# An antibody Fv against Mesorhizobium ParE

The target is the plasmid stabilization protein ParE from Mesorhizobium. Its site is a mostly helical surface, bordered by a short N-terminal strand, that mixes charged and hydrophobic side chains.

Target sequence: MRHELTQPAERDIRDILRNSMQMFGPQQVRSYARIIERGLELVSEDPDRPGSIERDELAAGVRLLHLEIAARRRGGAAHCLYYMKGRLSDETIGVIVVRVLHERMEPRHRVIRALKNVARAKAGSPEIPDGDEPSSGPGSSFESS

Starting binder: VH: EVQLVESGGGLVKPGGSLKLSCTASGFTGLLAVESWVRQTPEKRLEWVAFIKVSSGSTYYPDTVKGRFTISRDNAENTLYLQMSSLKSEDTAIYYCARIYARIEAYWGLGTTLTVSS VL: DIQMTQSPSSLSASLGGRVTITCKASQDIYDDLAWYQHKPGKGPRLLIHYAKFLAPGIPSRFSGSGSGRDYSFSISNLEPEDVATYYCLQDYSGYSFGAGTKLELK

Structure prediction before any mutation:
């Protein structure tokens, strides 16, 4: 199958690679980019592959693949692909990568928000950003779910 | 090695149309962004279109939105820029570029568009 | 959109000397900044990515520094091949180039 990423998932990858550059340098950026690409290939080849986890409690049809599987070594990655089968922009059925989140992040509202943004993009509506809490400034210290 | 080659530039009258091509060699990673960047006679560099290799998503600045269309032929590994309603302000050297994970950048030599009566 | 204010617009310096170019972003860009060299008849050449890291094959006489909104680029031991126009590029949100700095030798 082909895959597409939501805008939040694209931003997730950008932020992951920027942080990797700042902490570890360009060799780690290249290595981690290839791990992410391998994970994208794995879920595209078989969305229901062994090692993926059903996460229907987040939203119907959502699955998780830990990128450690793509890295093929213990401790080789700390992020998870959250994805589902769905209709792509070219009207074919494929894999939608909803978010790419650190294994310690709480996924529920992040996944739900990204799926709402997919529906809004198809309707021509503006994207709803992360952090949908109506805060007047710095001081939002906890994500709502 | 990745190499990018632009073609299709020329002289066009205001209101005209032109299609630029960029043939790429070498492997394209899924996390690449391919783009068209122009250098104006004033030596400014401006992004005019980009496309994400993975999704095919496109972006345009307001200066060209509705007039320019970026597209990609995956089978031929070729990037296109369809330009219409050309203005004298579109006169520039047009470069294609591919940027992978912000650590690898590949650029062509450019193709010149002149919009003049 | 993020605006990049690049200074100076031109420089003249002696062989073997040192020059510094600055870019200021209209907001924090979190080191998502690159420096490019451009010569007539050639494509832009990436020198520095992520504000401070040399691109492959770029000599160590090129350097970058800065954070937040304020970034600097320096060339030491100037050589004749360094005659070019230099640009910063932010890619944190959209893409914006600085106006460029033309470097000439005295």
């Amino acid at each position: 199958m082909r895959h597409e990423l939501t805008q939040p998932a694209e931003r997730d990858i950008r932020d992951i690679l920027r942080n990797s550059m700042q902490m570890f340098g360009p060799q780690q950026v290249r290595s981690y980019a290839r791990i992410i690409e391998r994970g994208l290939e794995l879920v595209s080849e078989d969305p229901d592959r062994p090692g993926s986890i059903e996460r229907d409690e987040l939203a119907a049809g959502v699955r998780l693949l830990h990128l450690e599987i793509a890295a093929r070594r213990r401790g080789g990655a700390a992020h998870c692909l959250y994805y589902m089968k769905g209709r792509l922009s070219d009207e074919t059925i494929g894999v939608i990568v909803v978010r790419v989140l650190h294994e310690r992040m709480e996924p529920r509202h992040r996944v739900i928000r990204a799926l709402k943004n997919v529906a809004r993009a198809k309707a021509g509506s503006p994207e709803i950003p992360d952090g949908d809490e109506p805060s007047s400034g710095p001081g939002s210290s906890f994500e709502s779910s | 090695e990745v190499q990018l080659v632009e073609s299709g530039g020329g002289l066009v009258k205001p209101g005209g149309s032109l299609k630029l091509s960029c043939t790429a060699s070498g492997f394209t990673g899924l996390l690449a962004v391919e783009s068209w960047v122009r250098q104006t006679p004033e030596k400014r560099l401006e992004w005019v279109a980009f496309i994400k290799v993975s999704s095919g998503s496109t972006y345009y600045p307001d200066t060209v939105k509705g007039r320019f269309t970026i597209s990609r032929d995956n089978a031929e590994n070729t990037l296109y820029l369809q330009m219409s309603s050309l203005k004298s302000e579109d006169t520039a050297i047009y470069y294609c570029a591919r940027i992978y994970a912000r650590i690898e950048a590949y650029w062509g030599l450019g193709t010149t568009l002149t919009v003049s009566s | 959109d993020i605006q990049m204010t690049q200074s100076p617009s031109s420089l003249s310096a002696s062989l073997g000397g040192r020059v510094t170019i600055t870019c200021k972003a209209s907001q924090d860009i979190y080191d998502d900044l690159a420096w490019y060299q451009h010569k007539p008849g050639k494509g832009p050449r990436l020198l520095i990515h992520y504000a401070k890291f040399l691109a492959p094959g770029i000599p160590s006489r090129f350097s970058g520094s800065g954070s937040g909104r304020d970034y600097s680029f320096s060339i030491s031991n100037l050589e004749p091949e360094d005659v070019a126009t230099y640009y910063c590029l932010q890619d944190y949100s959209g893409y914006s180039f600085g106006a460029g700095t033309k470097l000439e030798l005295k």

Binder residues carry H: or L: for the heavy or light chain, and target residues have no prefix. Numbering runs sequentially along each chain. All complexes here are modeled, and the binding outcomes are predictions drawn from them, not measurements. Each mutant is compared with the parent sequence, meaning the best design up to that point.

## The light-chain loops

If the swap L:Tyr92 to Glu is engineered into CDR-L3, the target is predicted to find the binder an about equally tight partner. A backbone hydrogen bond to Arg14 gives way to a salt bridge with it, and the pose shifts. The exchange seems even, and the parent sequence stays.

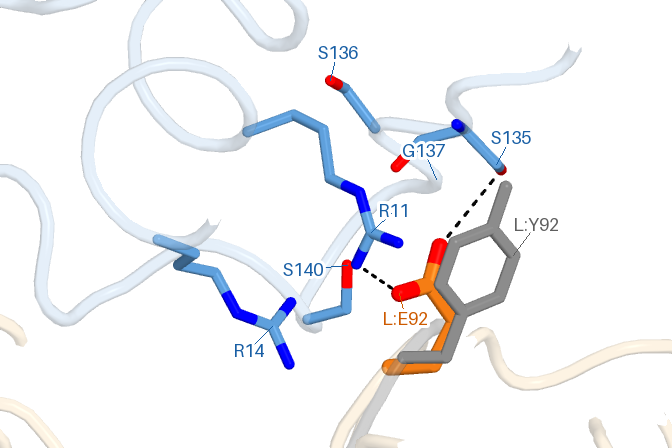
L:Tyr92 to Glu near Arg11 and Arg14, with the old binder laid onto the new pose (old side chain gray, new one orange, target residues blue). Only one of the repeated predictions is pictured each time, with dashes for its possible hydrogen bonds; the text counts only contacts that most of the models share.

With L:Tyr50 to His in CDR-L2, the binder is expected to bind much as before. Tyrosine lies against Arg18 and Met21, while the smaller histidine keeps only Met21 in a shifted pose. The Arg18 contact appears dispensable, but the swap is not kept.

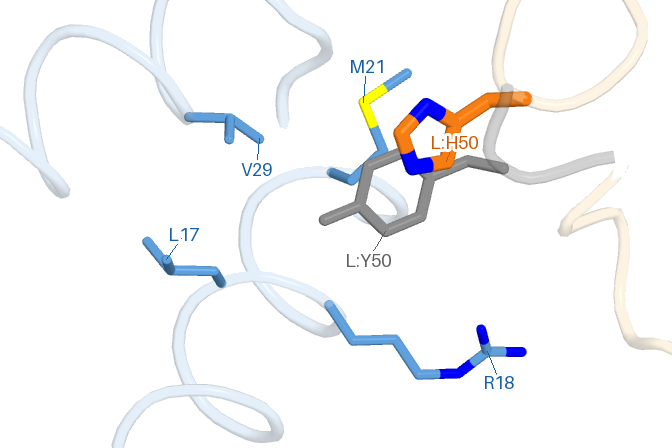
L:Tyr50 to His beside Leu17, Arg18, Met21 and Val29.

## CDR-H1 and the helical face

In the H:Leu31 to Thr mutant, predicted recognition is far poorer. Leucine nestles against Ile13, Ala33 and Glu37, and its backbone hydrogen-bonds to Glu37. The mutant yields no reliable complex and is dropped. Threonine is probably too short and polar for this largely hydrophobic spot.

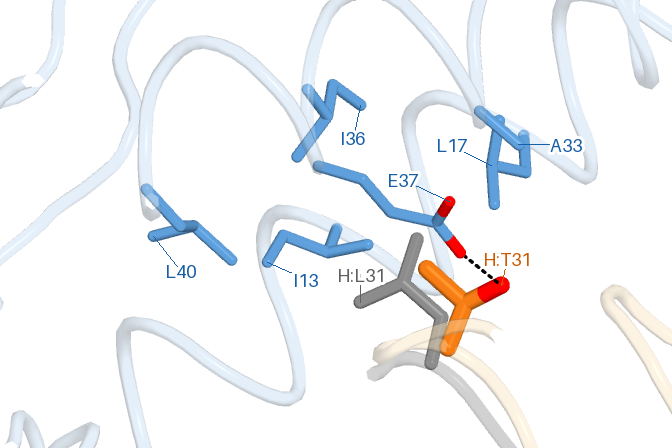
H:Leu31 to Thr among Ile13, Ala33, Ile36 and Glu37.

Following H:Leu31 to Ala together with L:Phe53 to Val in CDR-L2, modeled binding is greatly reduced, and this mutant is dropped too. Both swaps shrink hydrophobic side chains, one facing Ile13 and Ala33, the other Met21. No dependable pose emerges, and neither swap can be blamed alone.

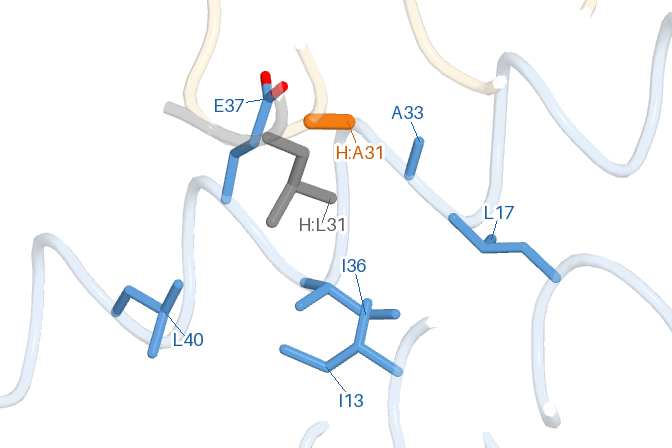
H:Leu31 to Ala among Ile13, Ala33, Ile36 and Glu37.

## Around Arg14 and Arg18

If H:Ser54 to Asn, L:Tyr92 to Glu and L:Gly94 to Leu are applied, predicted binding goes up, and this becomes the parent sequence. The pose shifts, and L:Glu92 forms salt bridges with Arg14 and Arg18 while keeping the backbone bond to Arg14. In CDR-H2, H:Asn54 only grazes His3 and Leu5, as serine did, and position L:94 in CDR-L3 still makes no lasting contact. The glutamate alone was neutral, so the gain seems to need its companions.

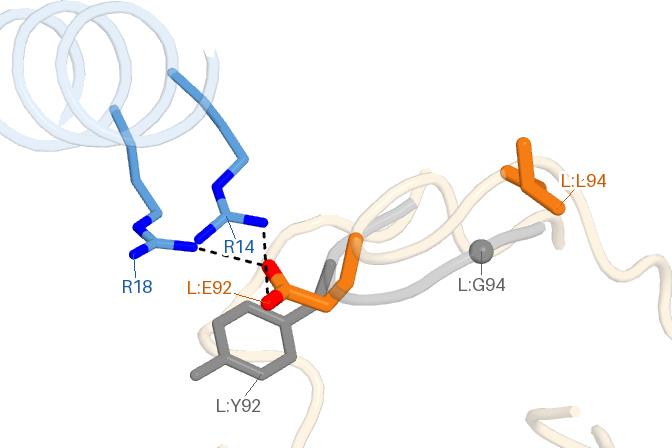
L:Tyr92 to Glu and L:Gly94 to Leu, with Arg14 and Arg18.

Engineering in L:Tyr30 to Lys and L:Tyr50 to His gives the target a tighter predicted partner, and both are carried forward. L:His50 gives up Arg18 but keeps Met21 and now hydrogen-bonds to Arg14, whose salt bridge passes from L:Glu92 to L:Asp32. In CDR-L1, lysine rests on Arg18 as tyrosine did, despite the positive charges of Arg11 and Arg18. The rearrangement around Arg14 may outweigh that repulsion.

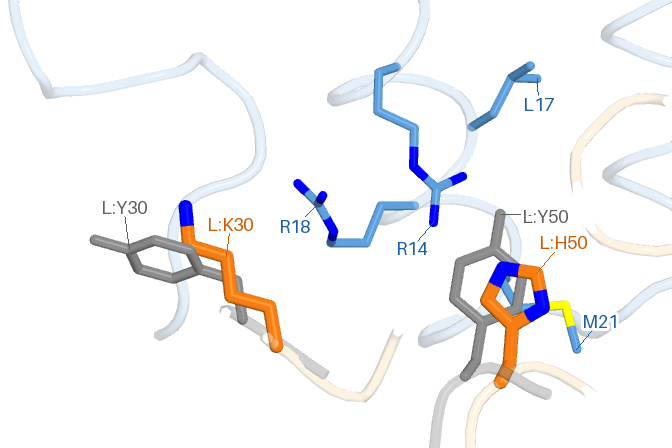
L:Tyr50 to His and L:Tyr30 to Lys, with Arg14, Leu17, Arg18 and Met21.

With H:Glu34 to Asp and L:Lys30 to Arg, the binder is expected to bind about as before, so the parent sequence stands. Neither acid at H:34 in CDR-H1 engages the target steadily, and arginine leans on Arg18 as lysine did. Arg14 loses its bond to L:His50 but gains bonds to the backbone of L:Asp91 and L:Glu92, perhaps an even trade.

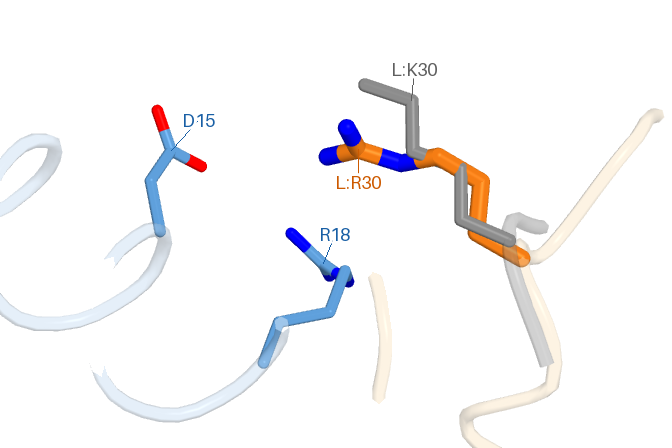
L:Lys30 to Arg near Asp15 and Arg18.

## CDR-H3 and the surrounding loops

In the mutant combining H:Lys52 to Tyr, H:Ile103 to Glu and L:Lys30 to Asp, predicted recognition is far poorer, and the swaps are discarded. There is no trustworthy complex to inspect. The swaps remove CDR-H2's salt bridge to Glu10, reverse the charge beside Arg18, and put an acid where CDR-H3's isoleucine covers Pro26, Val29 and Arg30. Any of these could contribute.

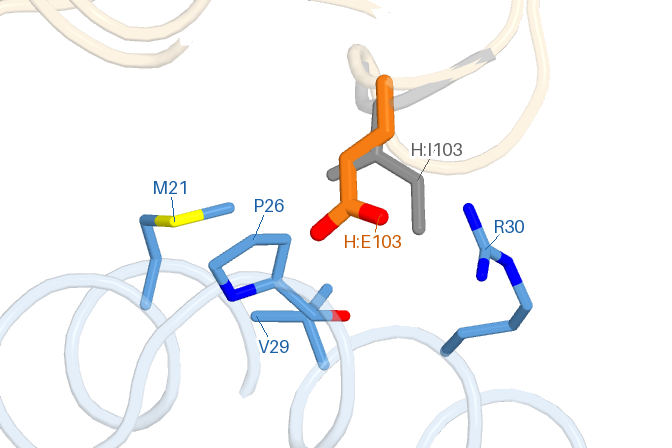
H:Ile103 to Glu beside Met21, Pro26, Val29 and Arg30.

Following H:Leu30 to His and H:Ile103 to Ser, computed binding is sharply reduced, and the parent sequence stays. In CDR-H1, histidine keeps leucine's contact and backbone bond with Glu37, trading Glu41 for His3. Serine leaves Pro26 and Val29 and merely brushes Met21 and Arg30. That lost hydrophobic cover is a plausible cause, and L:Glu92 regaining Arg14 from L:His50 does not rescue it.

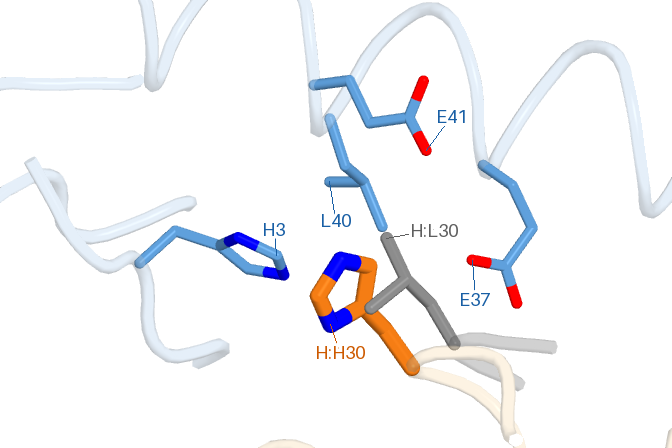
H:Leu30 to His near His3, Glu37, Leu40 and Glu41.

If H:Ser57 to Thr, H:Ile103 to Arg and H:Glu104 to Leu are applied, predicted binding goes down steeply, and none is kept. H:Ser57 in CDR-H2 had no stable contact to lose. The other swaps bring a positive charge near Arg30 and remove its salt-bridge partner, which may explain why no convincing pose is found.

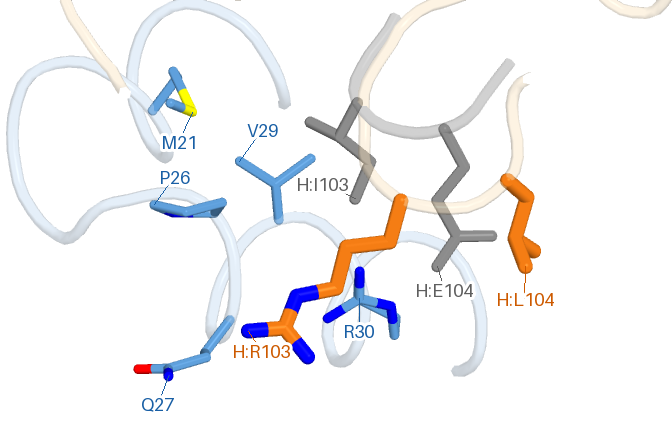
H:Ile103 to Arg and H:Glu104 to Leu near Pro26, Val29 and Arg30, with the mutant laid onto the earlier pose.

With L:Glu92 to Trp engineered in, the target meets a looser predicted partner, so glutamate stays. Glutamate here only skims Arg18, whereas tryptophan lies against Arg14 and Arg18 and bonds to Arg14 through its backbone. However, L:Lys30 loses Arg18 and L:His50 loses Arg14. The large ring may gain contact at its neighbors' expense.

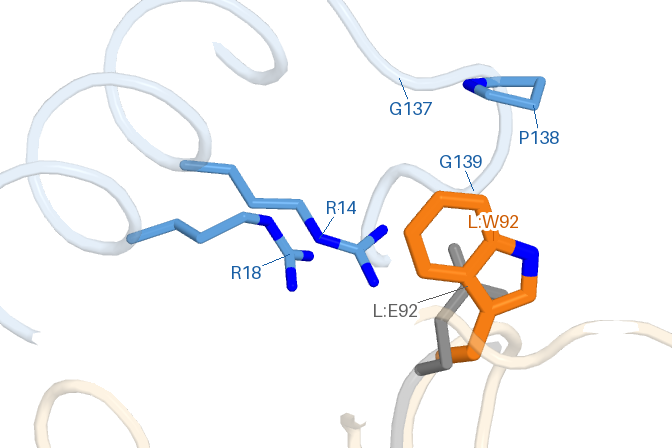
L:Glu92 to Trp with Arg14, Arg18 and Pro138.

With H:Arg102 to Gly and H:Ile103 to Tyr, the binder is expected to bind less avidly, and the pair is set aside. Glycine removes a like-charge encounter with Arg14, but also the packing against it. Tyrosine keeps Pro26 and Val29, trades Arg30 for Met21 and hydrogen-bonds to the Pro26 backbone. L:His50 again loses Arg14, and the losses apparently outweigh the gains.

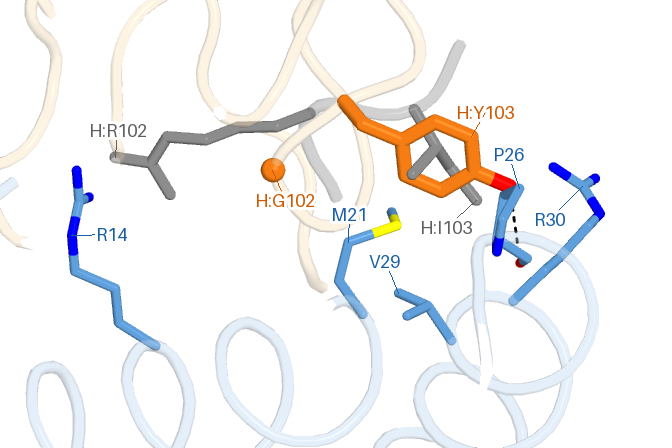
H:Ile103 to Tyr and H:Arg102 to Gly, with Arg14, Met21, Pro26, Val29 and Arg30.

In the mutant with H:Asn54 to Lys, H:Arg102 to Lys and H:Ile103 to Phe, modeled recognition is much poorer, leaving the parent sequence in place. H:Lys54 drifts off the strand, H:Lys102 leaves Arg14 for the equally positive Arg18, and phenylalanine trades Pro26 for Met21. The pose shifts, and H:Leu31 loses its packing on Ile36 and Glu37. Changes in CDR-H3 may thus unsettle CDR-H1.

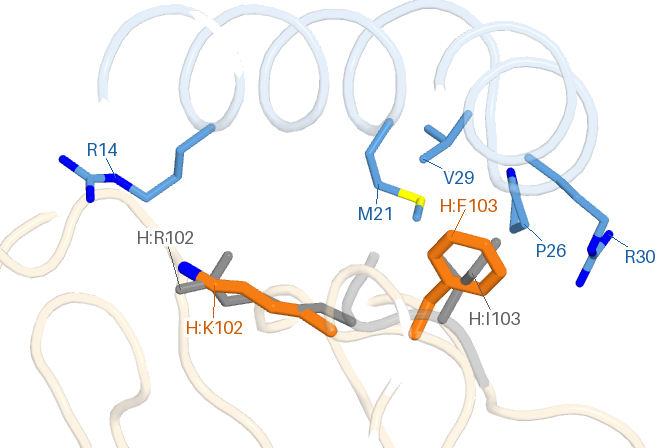
H:Ile103 to Phe and H:Arg102 to Lys, with Arg14, Met21, Pro26, Val29 and Arg30.

## Along the helix from Glu10 to Met21

Following H:Leu31 to Ile, H:Lys52 to Asn and H:Ser57 to Arg, predicted binding is essentially unaltered, and the swaps are not adopted. Isoleucine keeps all of leucine's contacts. Asparagine still touches Glu10, but the salt bridge passes to H:Arg57, which also reaches Gln7 and the Leu5 backbone. CDR-H2 gains further hydrogen bonds to His3 and Glu10, perhaps offset by L:Asp32 and L:His50 releasing Arg14.

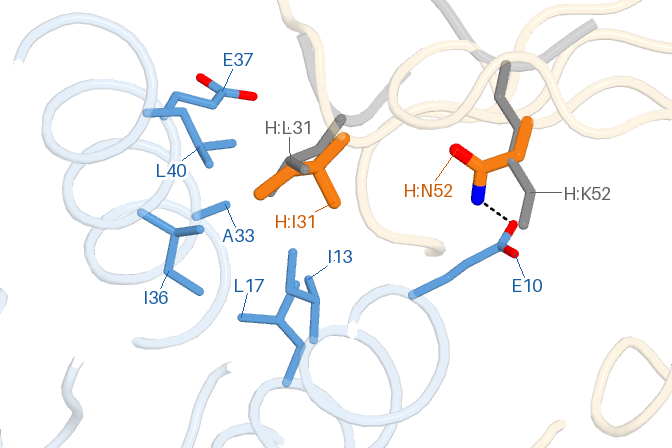
H:Leu31 to Ile and H:Lys52 to Asn, with Glu10, Ile13, Ala33, Ile36 and Glu37.

If H:Arg102 to Ser, L:Lys30 to Arg and L:His50 to Tyr are applied, computed binding goes down, and the parent sequence holds. L:Arg30 gains a salt bridge to Asp15 and a backbone bond with Arg18. However, serine hardly reaches Arg14, and tyrosine exchanges histidine's bond to Arg14 for packing on Arg18. A looser hold on Arg14 is a possible cause.

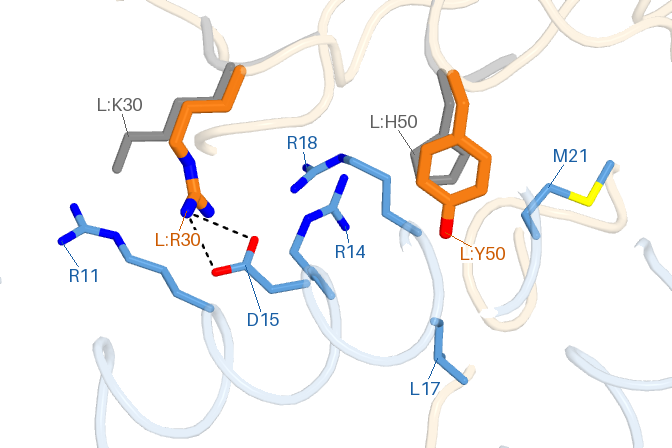
L:Lys30 to Arg and L:His50 to Tyr near Arg14, Asp15, Arg18 and Met21, with the old binder laid onto the new pose.

Engineering in H:Asn54 to Ser and L:Glu92 to Tyr makes a looser predicted partner, so both reversions are declined. Position H:54 still just grazes His3 and Leu5. Tyrosine restores the backbone bond to Arg14, but L:Asp32 and L:His50 lose their bonds to that arginine. Glutamate may suit this parent sequence by leaving those bonds undisturbed.

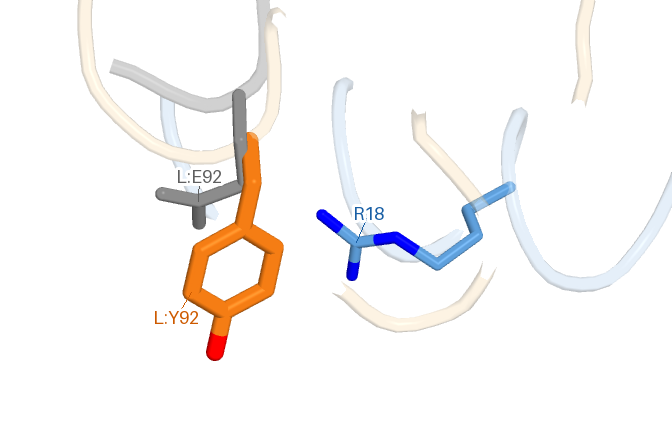
L:Glu92 to Tyr near Arg18.

With H:Ala101 to Val in CDR-H3, the binder is expected to bind more avidly, and the swap is kept. Alanine scarcely reaches Leu17, Val29 and Ala33, whereas valine sits snugly against them. Its extra methyl groups probably fill a small hydrophobic gap, and here a single swap earns the credit.

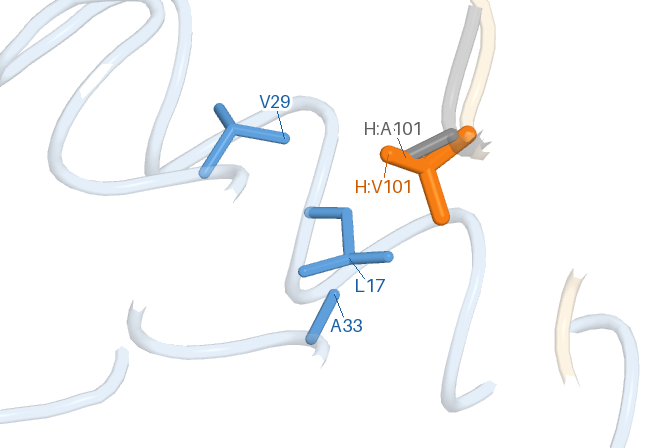
H:Ala101 to Val among Leu17, Val29 and Ala33.

## The whole interface

That mutant is the best design overall, predicted to bind far better than the start, with a confidently modeled interface. It carries H:Asn54, H:Val101, L:Lys30, L:His50, L:Glu92 and L:Leu94.

Final binder: VH: EVQLVESGGGLVKPGGSLKLSCTASGFTGLLAVESWVRQTPEKRLEWVAFIKVNSGSTYYPDTVKGRFTISRDNAENTLYLQMSSLKSEDTAIYYCARIYVRIEAYWGLGTTLTVSS VL: DIQMTQSPSSLSASLGGRVTITCKASQDIKDDLAWYQHKPGKGPRLLIHHAKFLAPGIPSRFSGSGSGRDYSFSISNLEPEDVATYYCLQDESLYSFGAGTKLELK

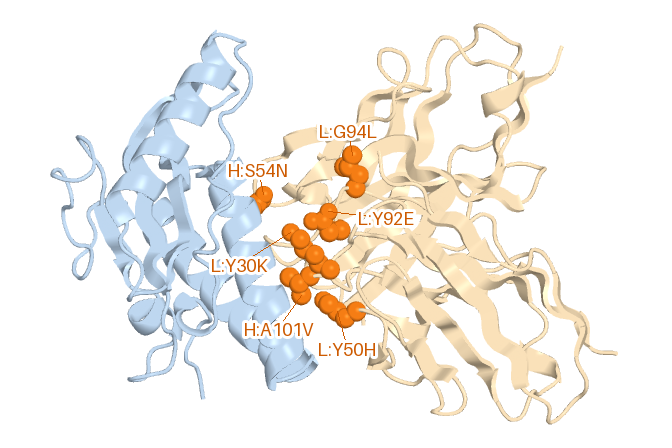
The whole final complex, with the target pale blue, the binder pale orange and side chains that differ from the start as orange spheres.

The predictions favor an aliphatic heavy-chain core: leucine or isoleucine at H:31 against Ile13, Ala33 and Ile36, valine at H:101 against Leu17, Val29 and Ala33, and isoleucine at H:103 over Pro26 and Val29.

Around that core, they favor complementary polar partners: a CDR-H2 base such as H:Lys52 for Glu10, H:Glu104 for Arg30, and L:Asp32 with L:His50 for the Arg14 and Arg18 patch, with glutamate nearby at L:92. H:Tyr100 and the CDR-H1 backbone hydrogen-bond to Glu37, while light-chain rings cover Met21.

They disfavor small residues at H:31 and, in this setting, aromatics at L:92. Every mutant replacing H:Arg102 or H:Ile103 fares worse, though always with other swaps present, so both are best left alone. A nearby like charge is not by itself a reason to remove a residue that packs well.